The target is the acyl carrier protein of Bacillota, with the sequence: MVFEKVAKILAEHKEIEVSEIHPESTLEELGLDSLDTVDLIMQFEDEFNVSLEMDEKIKTVGDIVKLIEDNME

The starting design is a 94-residue minibinder: SLSPAARRLQRDLRATADEVVAELERDSHEPGFDYVSWWRIWKSGMRKFYALLREAIAEHPEERAELQRVLRREGEALDARAEAILDEWRRRNA

Here is the predicted structure of the unmutated complex.
Amino acid sequence: MVFEKVAKILAEHKEIEVSEIHPESTLEELGLDSLDTVDLIMQFEDEFNVSLEMDEKIKTVGDIVKLIEDNME
Amino acid sequence: SLSPAARRLQRDLRATADEVVAELERDSHEPGFDYVSWWRIWKSGMRKFYALLREAIAEHPEERAELQRVLRREGEALDARAEAILDEWRRRNA
């Protein structure tokens, strides 16, 4: 559920197919620069009603999903 | 060639960016500074950017596309300045 919503938001933001997005996909591979990333993080905060703090170790879509899941509780 | 509304937004974004950079420069020399604190300050600045954009669009909805382009350009400039500070901090703490 979280992955599916994250992938949909990413796909809409970059105008790419959801099928191109996998948990192992890196933000860099998806062509997301720092401005894209902060914009998306703020969209995720709104979607999931959470506050998110990026860590330098966060590199993949799966890392973002885990970050969101960890903050939903 | 910017409209008066777009020029006002640009001025406000640049003022905000200067405040963010000053905070980053100052905090990057304090104990405990790290990537998370860098990110938090930068995100706070971008949140202010988008708040200013929303206000500008609300006042001049017909200029939405131009106002969005101003935000994108100024955001890219702020990102470059913020990343330069992070890179400098990494070199000092390598």
């Amino acid at each position: 559920m979280v992955f599916e919503k994250v992938a949909k938001i990413l796909a809409e933001h970059k105008e790419i197919e959801v099928s191109e997005i996998h948990p192992e996909s890196t933000l860099e591979e998806l062509g997301l620069d720092s401005l894209d990333t902060v914009d998306l993080i703020m969209q995720f905060e709104d979607e999931f009603n959470v506050s998110l703090e990026m860590d330098e170790k966060i590199k993949t879509v799966g890392d973002i999903v885990k970050l969101i899941e960890d903050n939903m509780e | 060639s910017l409209s008066p509304a777009a020029r006002r937004l640009q001025r406000d974004l640049r003022a905000t960016a200067d405040e963010v950079v000053a905070e980053l420069e100052r905090d990057s020399h304090e104990p405990g500074f790290d990537y998370v604190s860098w990110w938090r300050i930068w995100k706070s600045g971008m949140r202010k950017f988008y708040a200013l954009l929303r206000e500008a669009i609300a006042e001049h909805p017909e200029e939405r596309a131009e106002l969005q382009r101003v935000l994108r350009r100024e955001g890219e400039a702020l990102d470059a300045r913020a990343e330069a500070i992070l890179d400098e901090w990494r070199r000092r703490n390598a």

The structures and outcomes described here are model predictions, so experiments might tell a different story.

The site is a helical stretch of the target and the loop after it. Target residues L35, V38, I41, M42 and M54 offer a hydrophobic surface, bordered by acidic residues such as D36, D39, E45, E53 and E56. The binder meets it with helices 2 and 3. Every substitution is in the binder, and each variant is built on the running best and compared with it.

The first variant combines W39F and E76T. W39, on helix 2, lies against target V38, I41 and M54, while E76, on helix 3, sits near the like charge of target D33. Computed binding goes up, and both substitutions are carried forward. F39 keeps the same partners, T76 grazes target L35, and binder M46 and R47 gain contacts with target M42 and D46, respectively. Relief of charge repulsion or a better fit of the smaller ring could be responsible.

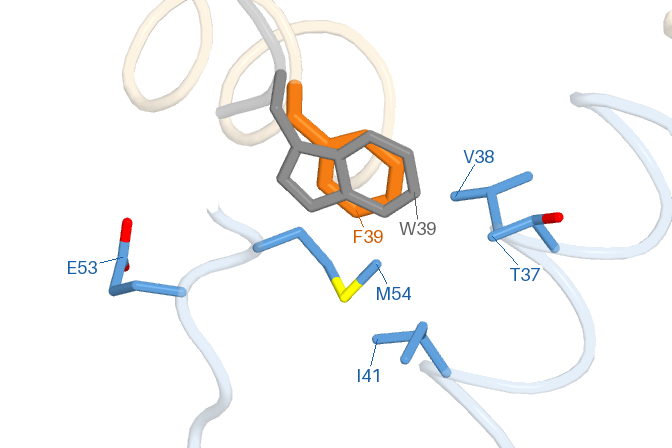
W39F beside target V38, I41 and M54, with the old side chain gray, the new one orange and target residues blue. The close-ups each come from a single predicted structure, whose polar contacts are dashed; only those that persist from model to model count as bonds in the text.

Next come K43G and D79S. K43, on helix 2, rests on target V38, M42 and E45, forms a salt bridge with E45 and hydrogen-bonds to the backbone of target L52. D79, on helix 3, only brushes target S34 and L35. The variant scores far below the running best and has no reliable bound pose. Glycine removes the whole lysine side chain and tends to destabilize helices, which makes it the likelier cause.

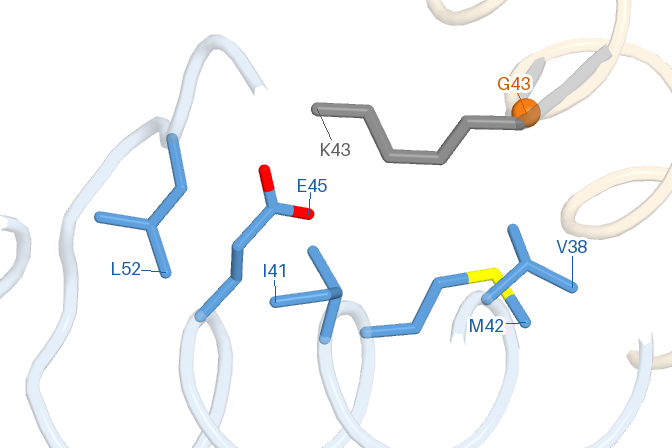
K43G, laid onto the earlier design's pose, with target V38, M42, E45 and L52.

R54N on helix 2 and L71Y on helix 3 replace residues with no lasting target contact. Predicted affinity increases, making this the running best. Y71 now hydrogen-bonds to target D39, although binder Y50 loses its contact with target M42. The tyrosine hydroxyl plausibly helps by offering the carboxylate a donor that leucine lacks, but R54N may also contribute.

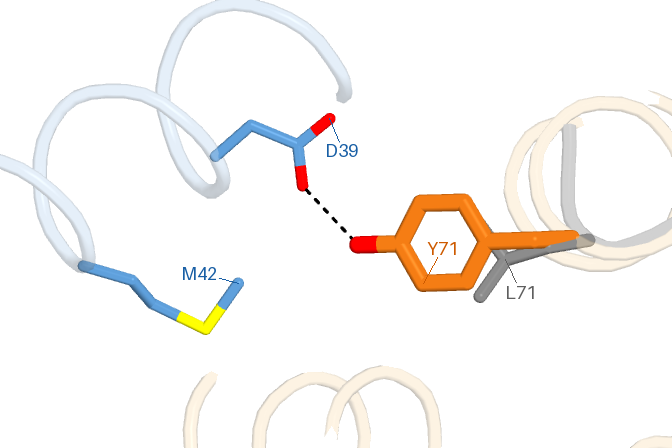
L71Y with target D39 and M42.

Y71H and D79N alter that hydrogen-bond donor and the aspartate near target S34 and L35. Computed binding is about unchanged, and neither is kept. H71 makes no stable contact and N79 skims target S34, while binder Y50 engages target D39 and M42. One tyrosine may be compensating for the loss of the other.

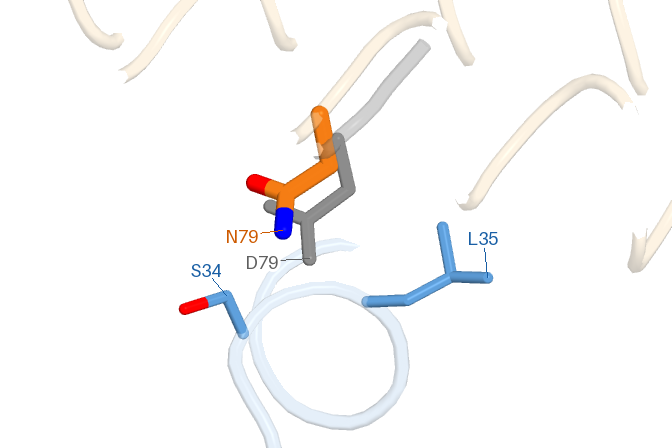
D79N with target S34 and L35.

F39I and K43R change the ring lying on target V38, I41 and M54 and the lysine that links target E45 and L52. The pair is predicted to diminish binding greatly, and no dependable pose emerges. Hydrophobicity and charge are both preserved, so side-chain shape probably matters at one or both positions.

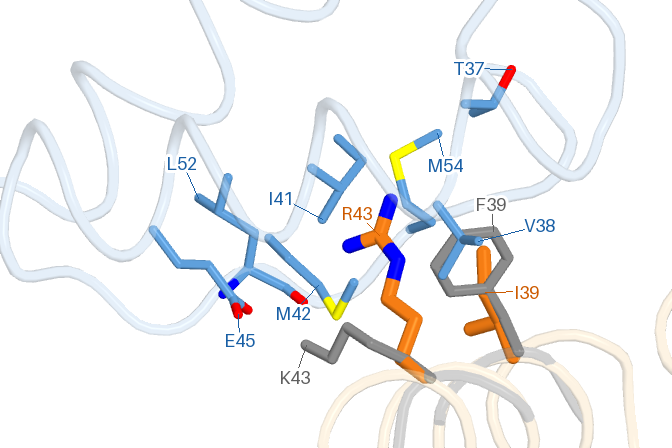
K43R and F39I, laid onto the earlier design's pose, with target V38, I41, E45, L52 and M54.

R40Y and M46V both fall on helix 2, where R40 forms a salt bridge with target E53 and M46 nestles against target L35, V38 and M42. Computed binding goes down sharply, and the binder can no longer be placed with confidence. Tyrosine lacks the arginine's charge, and valine may be too short to fill the methionine's space.

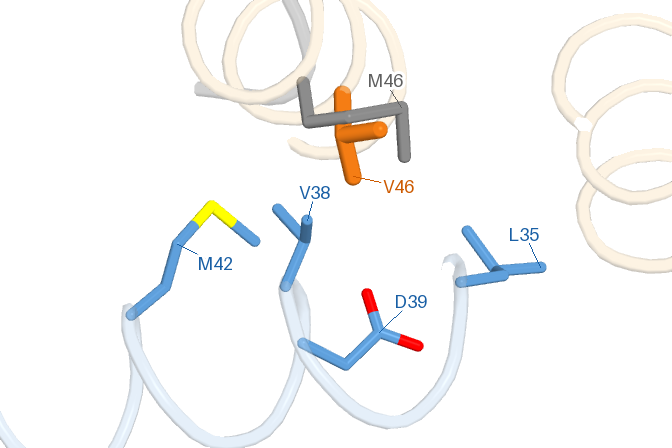
M46V with target L35, V38 and M42.

In Y71W with T76E, the outgoing residues are the hydrogen-bond partner of target D39 and a threonine grazing target L35. This variant scores far below the running best. W71 finds no steady partner, and E76 only grazes L35. The lost hydrogen bond, this time unreplaced, and an extra negative charge facing an acidic target are both plausible costs.

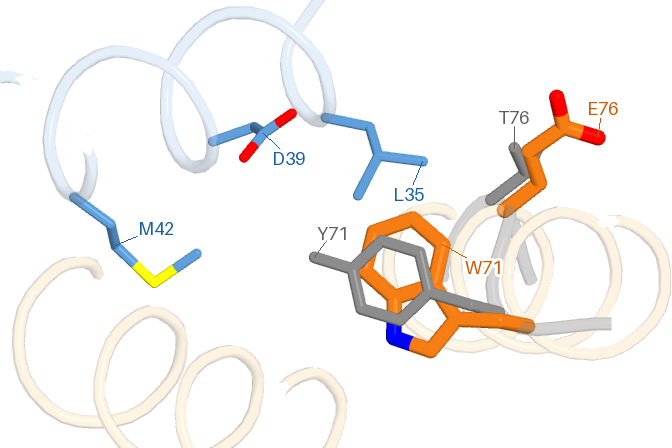
Y71W and T76E with target L35, D39 and M42.

F39W and T76E restore two starting residues, replacing the phenylalanine on target V38, I41 and M54 and the threonine near target L35. The reversal is expected to hurt. W39 has the same partners, but E76 again approaches target D33, and binder Y35 loses target M54. This agrees with the first variant, still without separating ring size from charge repulsion.

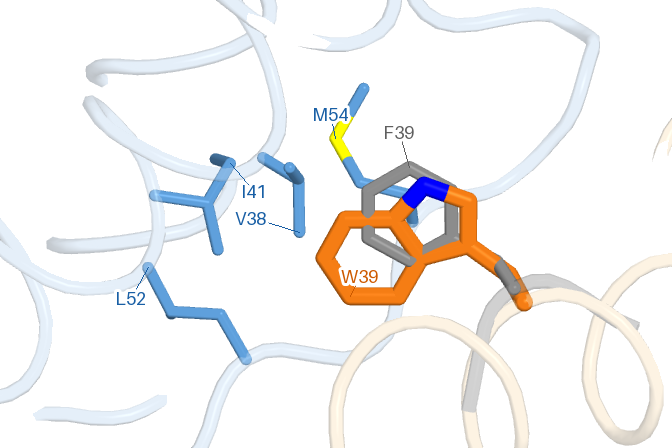
F39W with target V38, I41 and M54.

K43L and D79Y replace the lysine held by target E45 and L52 and the aspartate beside target S34 and L35. Predicted affinity decreases steeply, leaving the pose uncertain. Leucine can form neither the salt bridge nor the hydrogen bond, a likely cost, although the bulky tyrosine could also interfere.

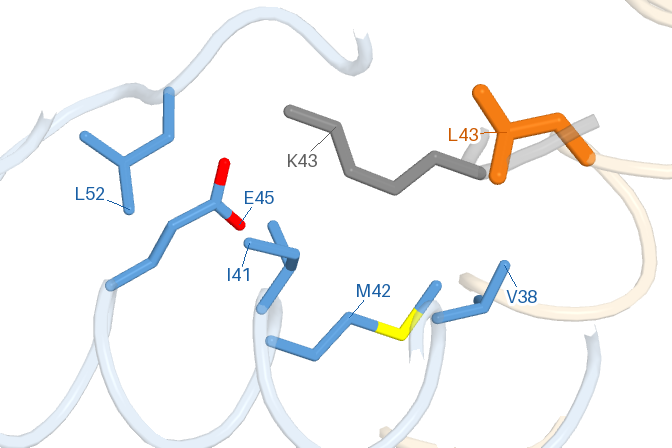
K43L with target V38, M42, E45 and L52.

The next variant carries H29Y, Y50T and D79L. H29 on helix 1 and Y50 on helix 2 have no persistent target contact in the running best, and D79 brushes target S34 and L35. The set is predicted to boost binding, and all three are kept. L79 settles against target S34, T50 lightly touches target M42, and Y29 makes no stable contact. Trading a carboxylate for a nonpolar side chain that fits against the target is a reasonable explanation, though D79L is not tested alone.

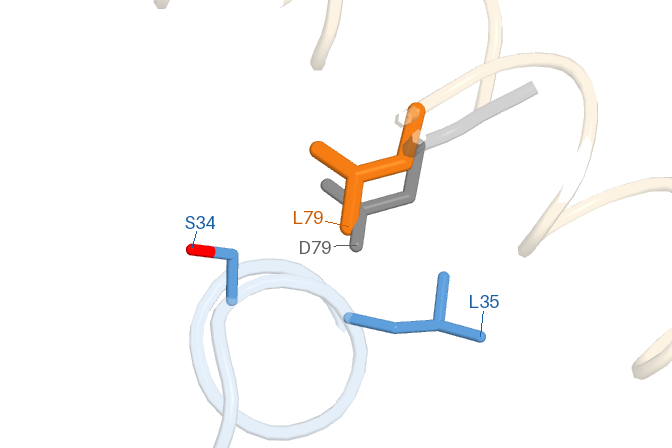
D79L with target S34 and L35.

L13S and D27A on helix 1 then accompany W42V and F49I on helix 2. Of the old residues, only W42 steadily touches the target, covering its S34, L35 and V38. Predicted affinity increases, and all four join the running best. V42 just reaches target V38, which binder K43 no longer rests on. Meanwhile, binder Y71 presses against target D39 and binder E83 hydrogen-bonds to target S34. Removing the bulky indole may let helix 3 seat better, but the other substitutions could also matter.

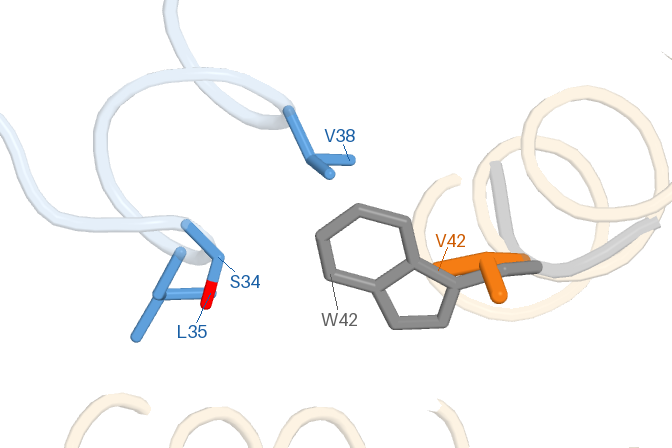
W42V with target S34, L35 and V38.

V36S, F39Y and R90V follow. V36 on helix 2 leans on target E53, F39 covers target V38, I41 and M54, and R90 on helix 3 forms a salt bridge with target E56. Computed binding goes down. S36 hydrogen-bonds to E53, but Y39 loses I41 and V90 has no lasting partner. The new hydrogen bond apparently cannot offset the lost salt bridge and hydrophobic contact.

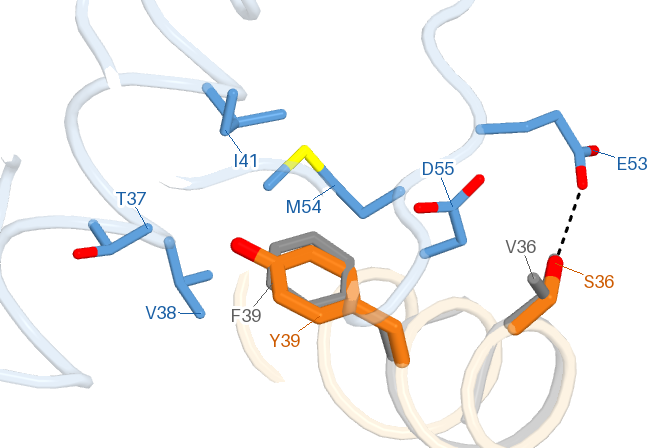
F39Y and V36S with target V38, I41, E53 and M54.

K43M and E83Y exchange the lysine contacting target M42, E45 and L52 and the helix 3 glutamate hydrogen-bonded to target S34. The variant scores far below the running best. M43 lies against target V38, I41 and M42, Y83 only skims S34, and binder F39 and M46 lose target V38 and L35, respectively. The new nonpolar contacts seem a poor trade for the polar ones.

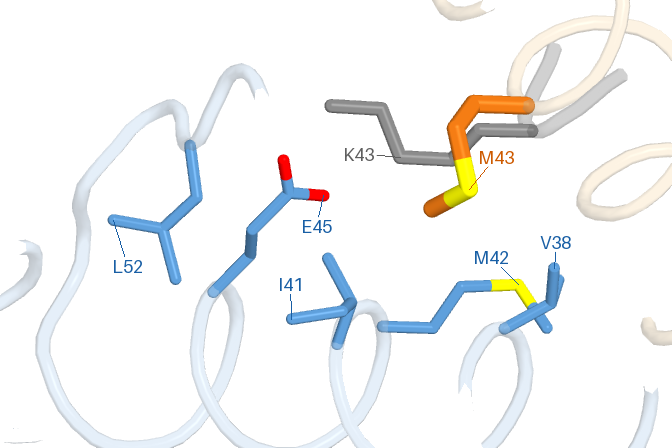
K43M with target V38, I41, M42, E45 and L52.

F39I with E83F changes the ring on target V38, I41 and M54 and the same partner of target S34. The pair is expected to hurt greatly. I39 leaves that hydrophobic patch for target E53, F83 merely grazes S34, and binder M46 loses target L35. Isoleucine may lack the ring's reach, and the missing hydrogen bond could add to the cost.

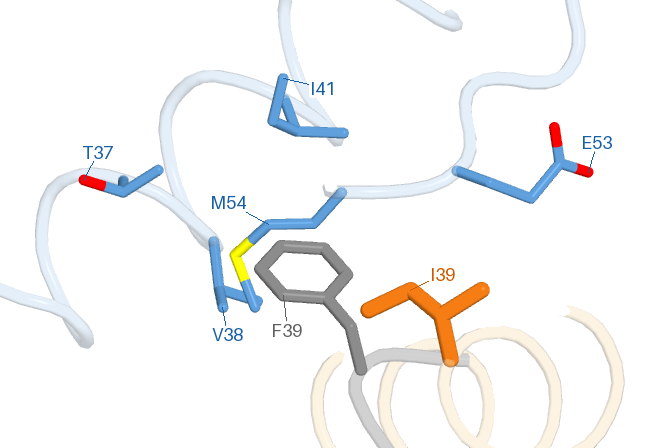
F39I with target V38, I41, E53 and M54.

Y35T and K43V replace a helix 2 tyrosine lying along target M54, D55 and E56 and the lysine bridging target E45 and L52. Predicted affinity decreases sharply. T35 only brushes those loop residues, and V43 scarcely reaches target V38, M42 and E45. Both side chains are probably too short, and valine also lacks the charge.

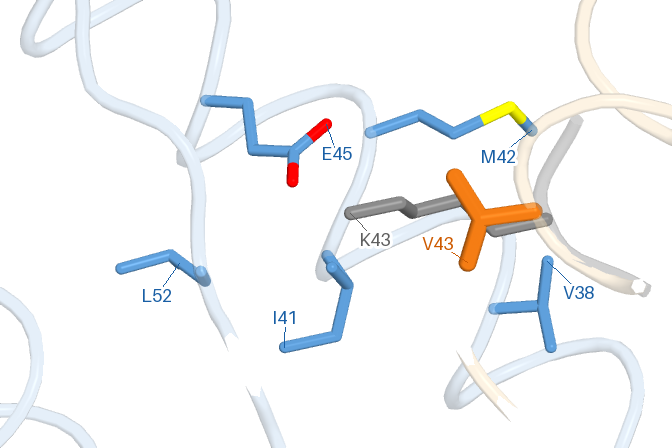
K43V with target V38, M42, E45 and L52.

V36P and I49A alter the valine against target E53 and a helix 2 isoleucine without lasting target contact. Computed binding stays about level, and neither is kept. P36 still rests on E53, A49 has no steady partner, and binder R72 gains a salt bridge with target D39. Proline may be tolerated because it sits near the start of the helix.

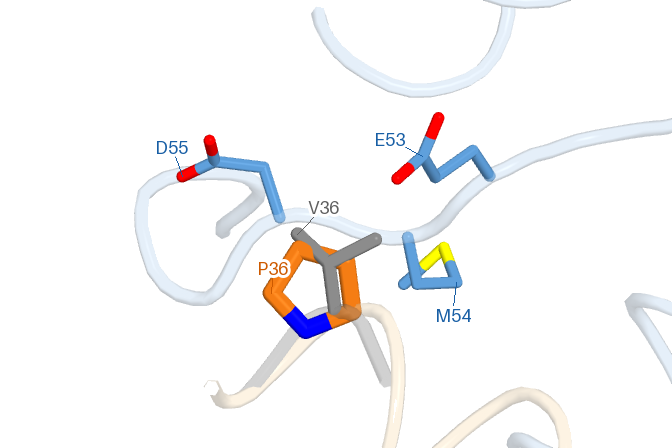
V36P with target E53, M54 and D55.

The overall best carries L13S, D27A, H29Y, W39F, W42V, F49I, Y50T, R54N, L71Y, E76T and D79L. It scores far above the start and has a confidently predicted interface. Its sequence is: SLSPAARRLQRDSRATADEVVAELERASYEPGFDYVSWFRIVKSGMRKITALLNEAIAEHPEERAELQRVYRREGTALLARAEAILDEWRRRNA

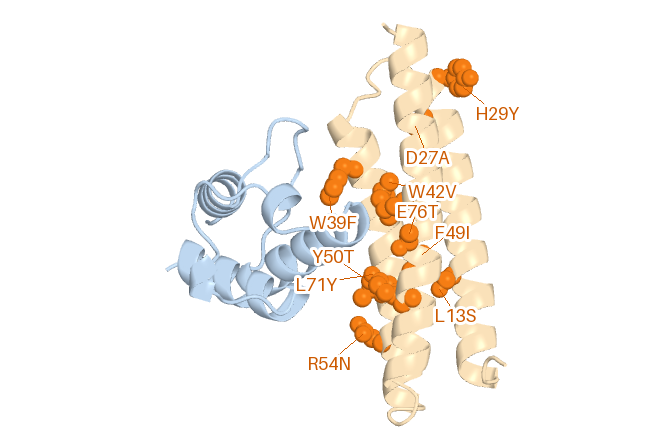
The final complex, with the target pale blue, the binder pale orange and side chains that differ from the start as orange spheres.

The predictions favor a binder that covers this target's hydrophobic patch and meets its acidic rim with positive charges and hydrogen-bond donors. On helix 2, that means phenylalanine at 39 over target V38, I41 and M54, methionine at 46 over target L35, V38 and M42, and tyrosine at 35 along the loop. Lysine at 43 ties target E45 to the L52 backbone, and every variant replacing it scores far lower, even with arginine. Binder R40, R47, R72 and R90 supply further salt bridges. On helix 3, the favored residues are tyrosine at 71 for target D39, leucine at 79 against target S34 and L35, and glutamate at 83 for a hydrogen bond to S34.

The predictions argue against an acidic residue at binder position 76, shortening the side chains at 35, 39 or 46, and giving up salt bridges, while 42 does not need a large ring. Because every variant changes several residues, these preferences remain inferences from combinations.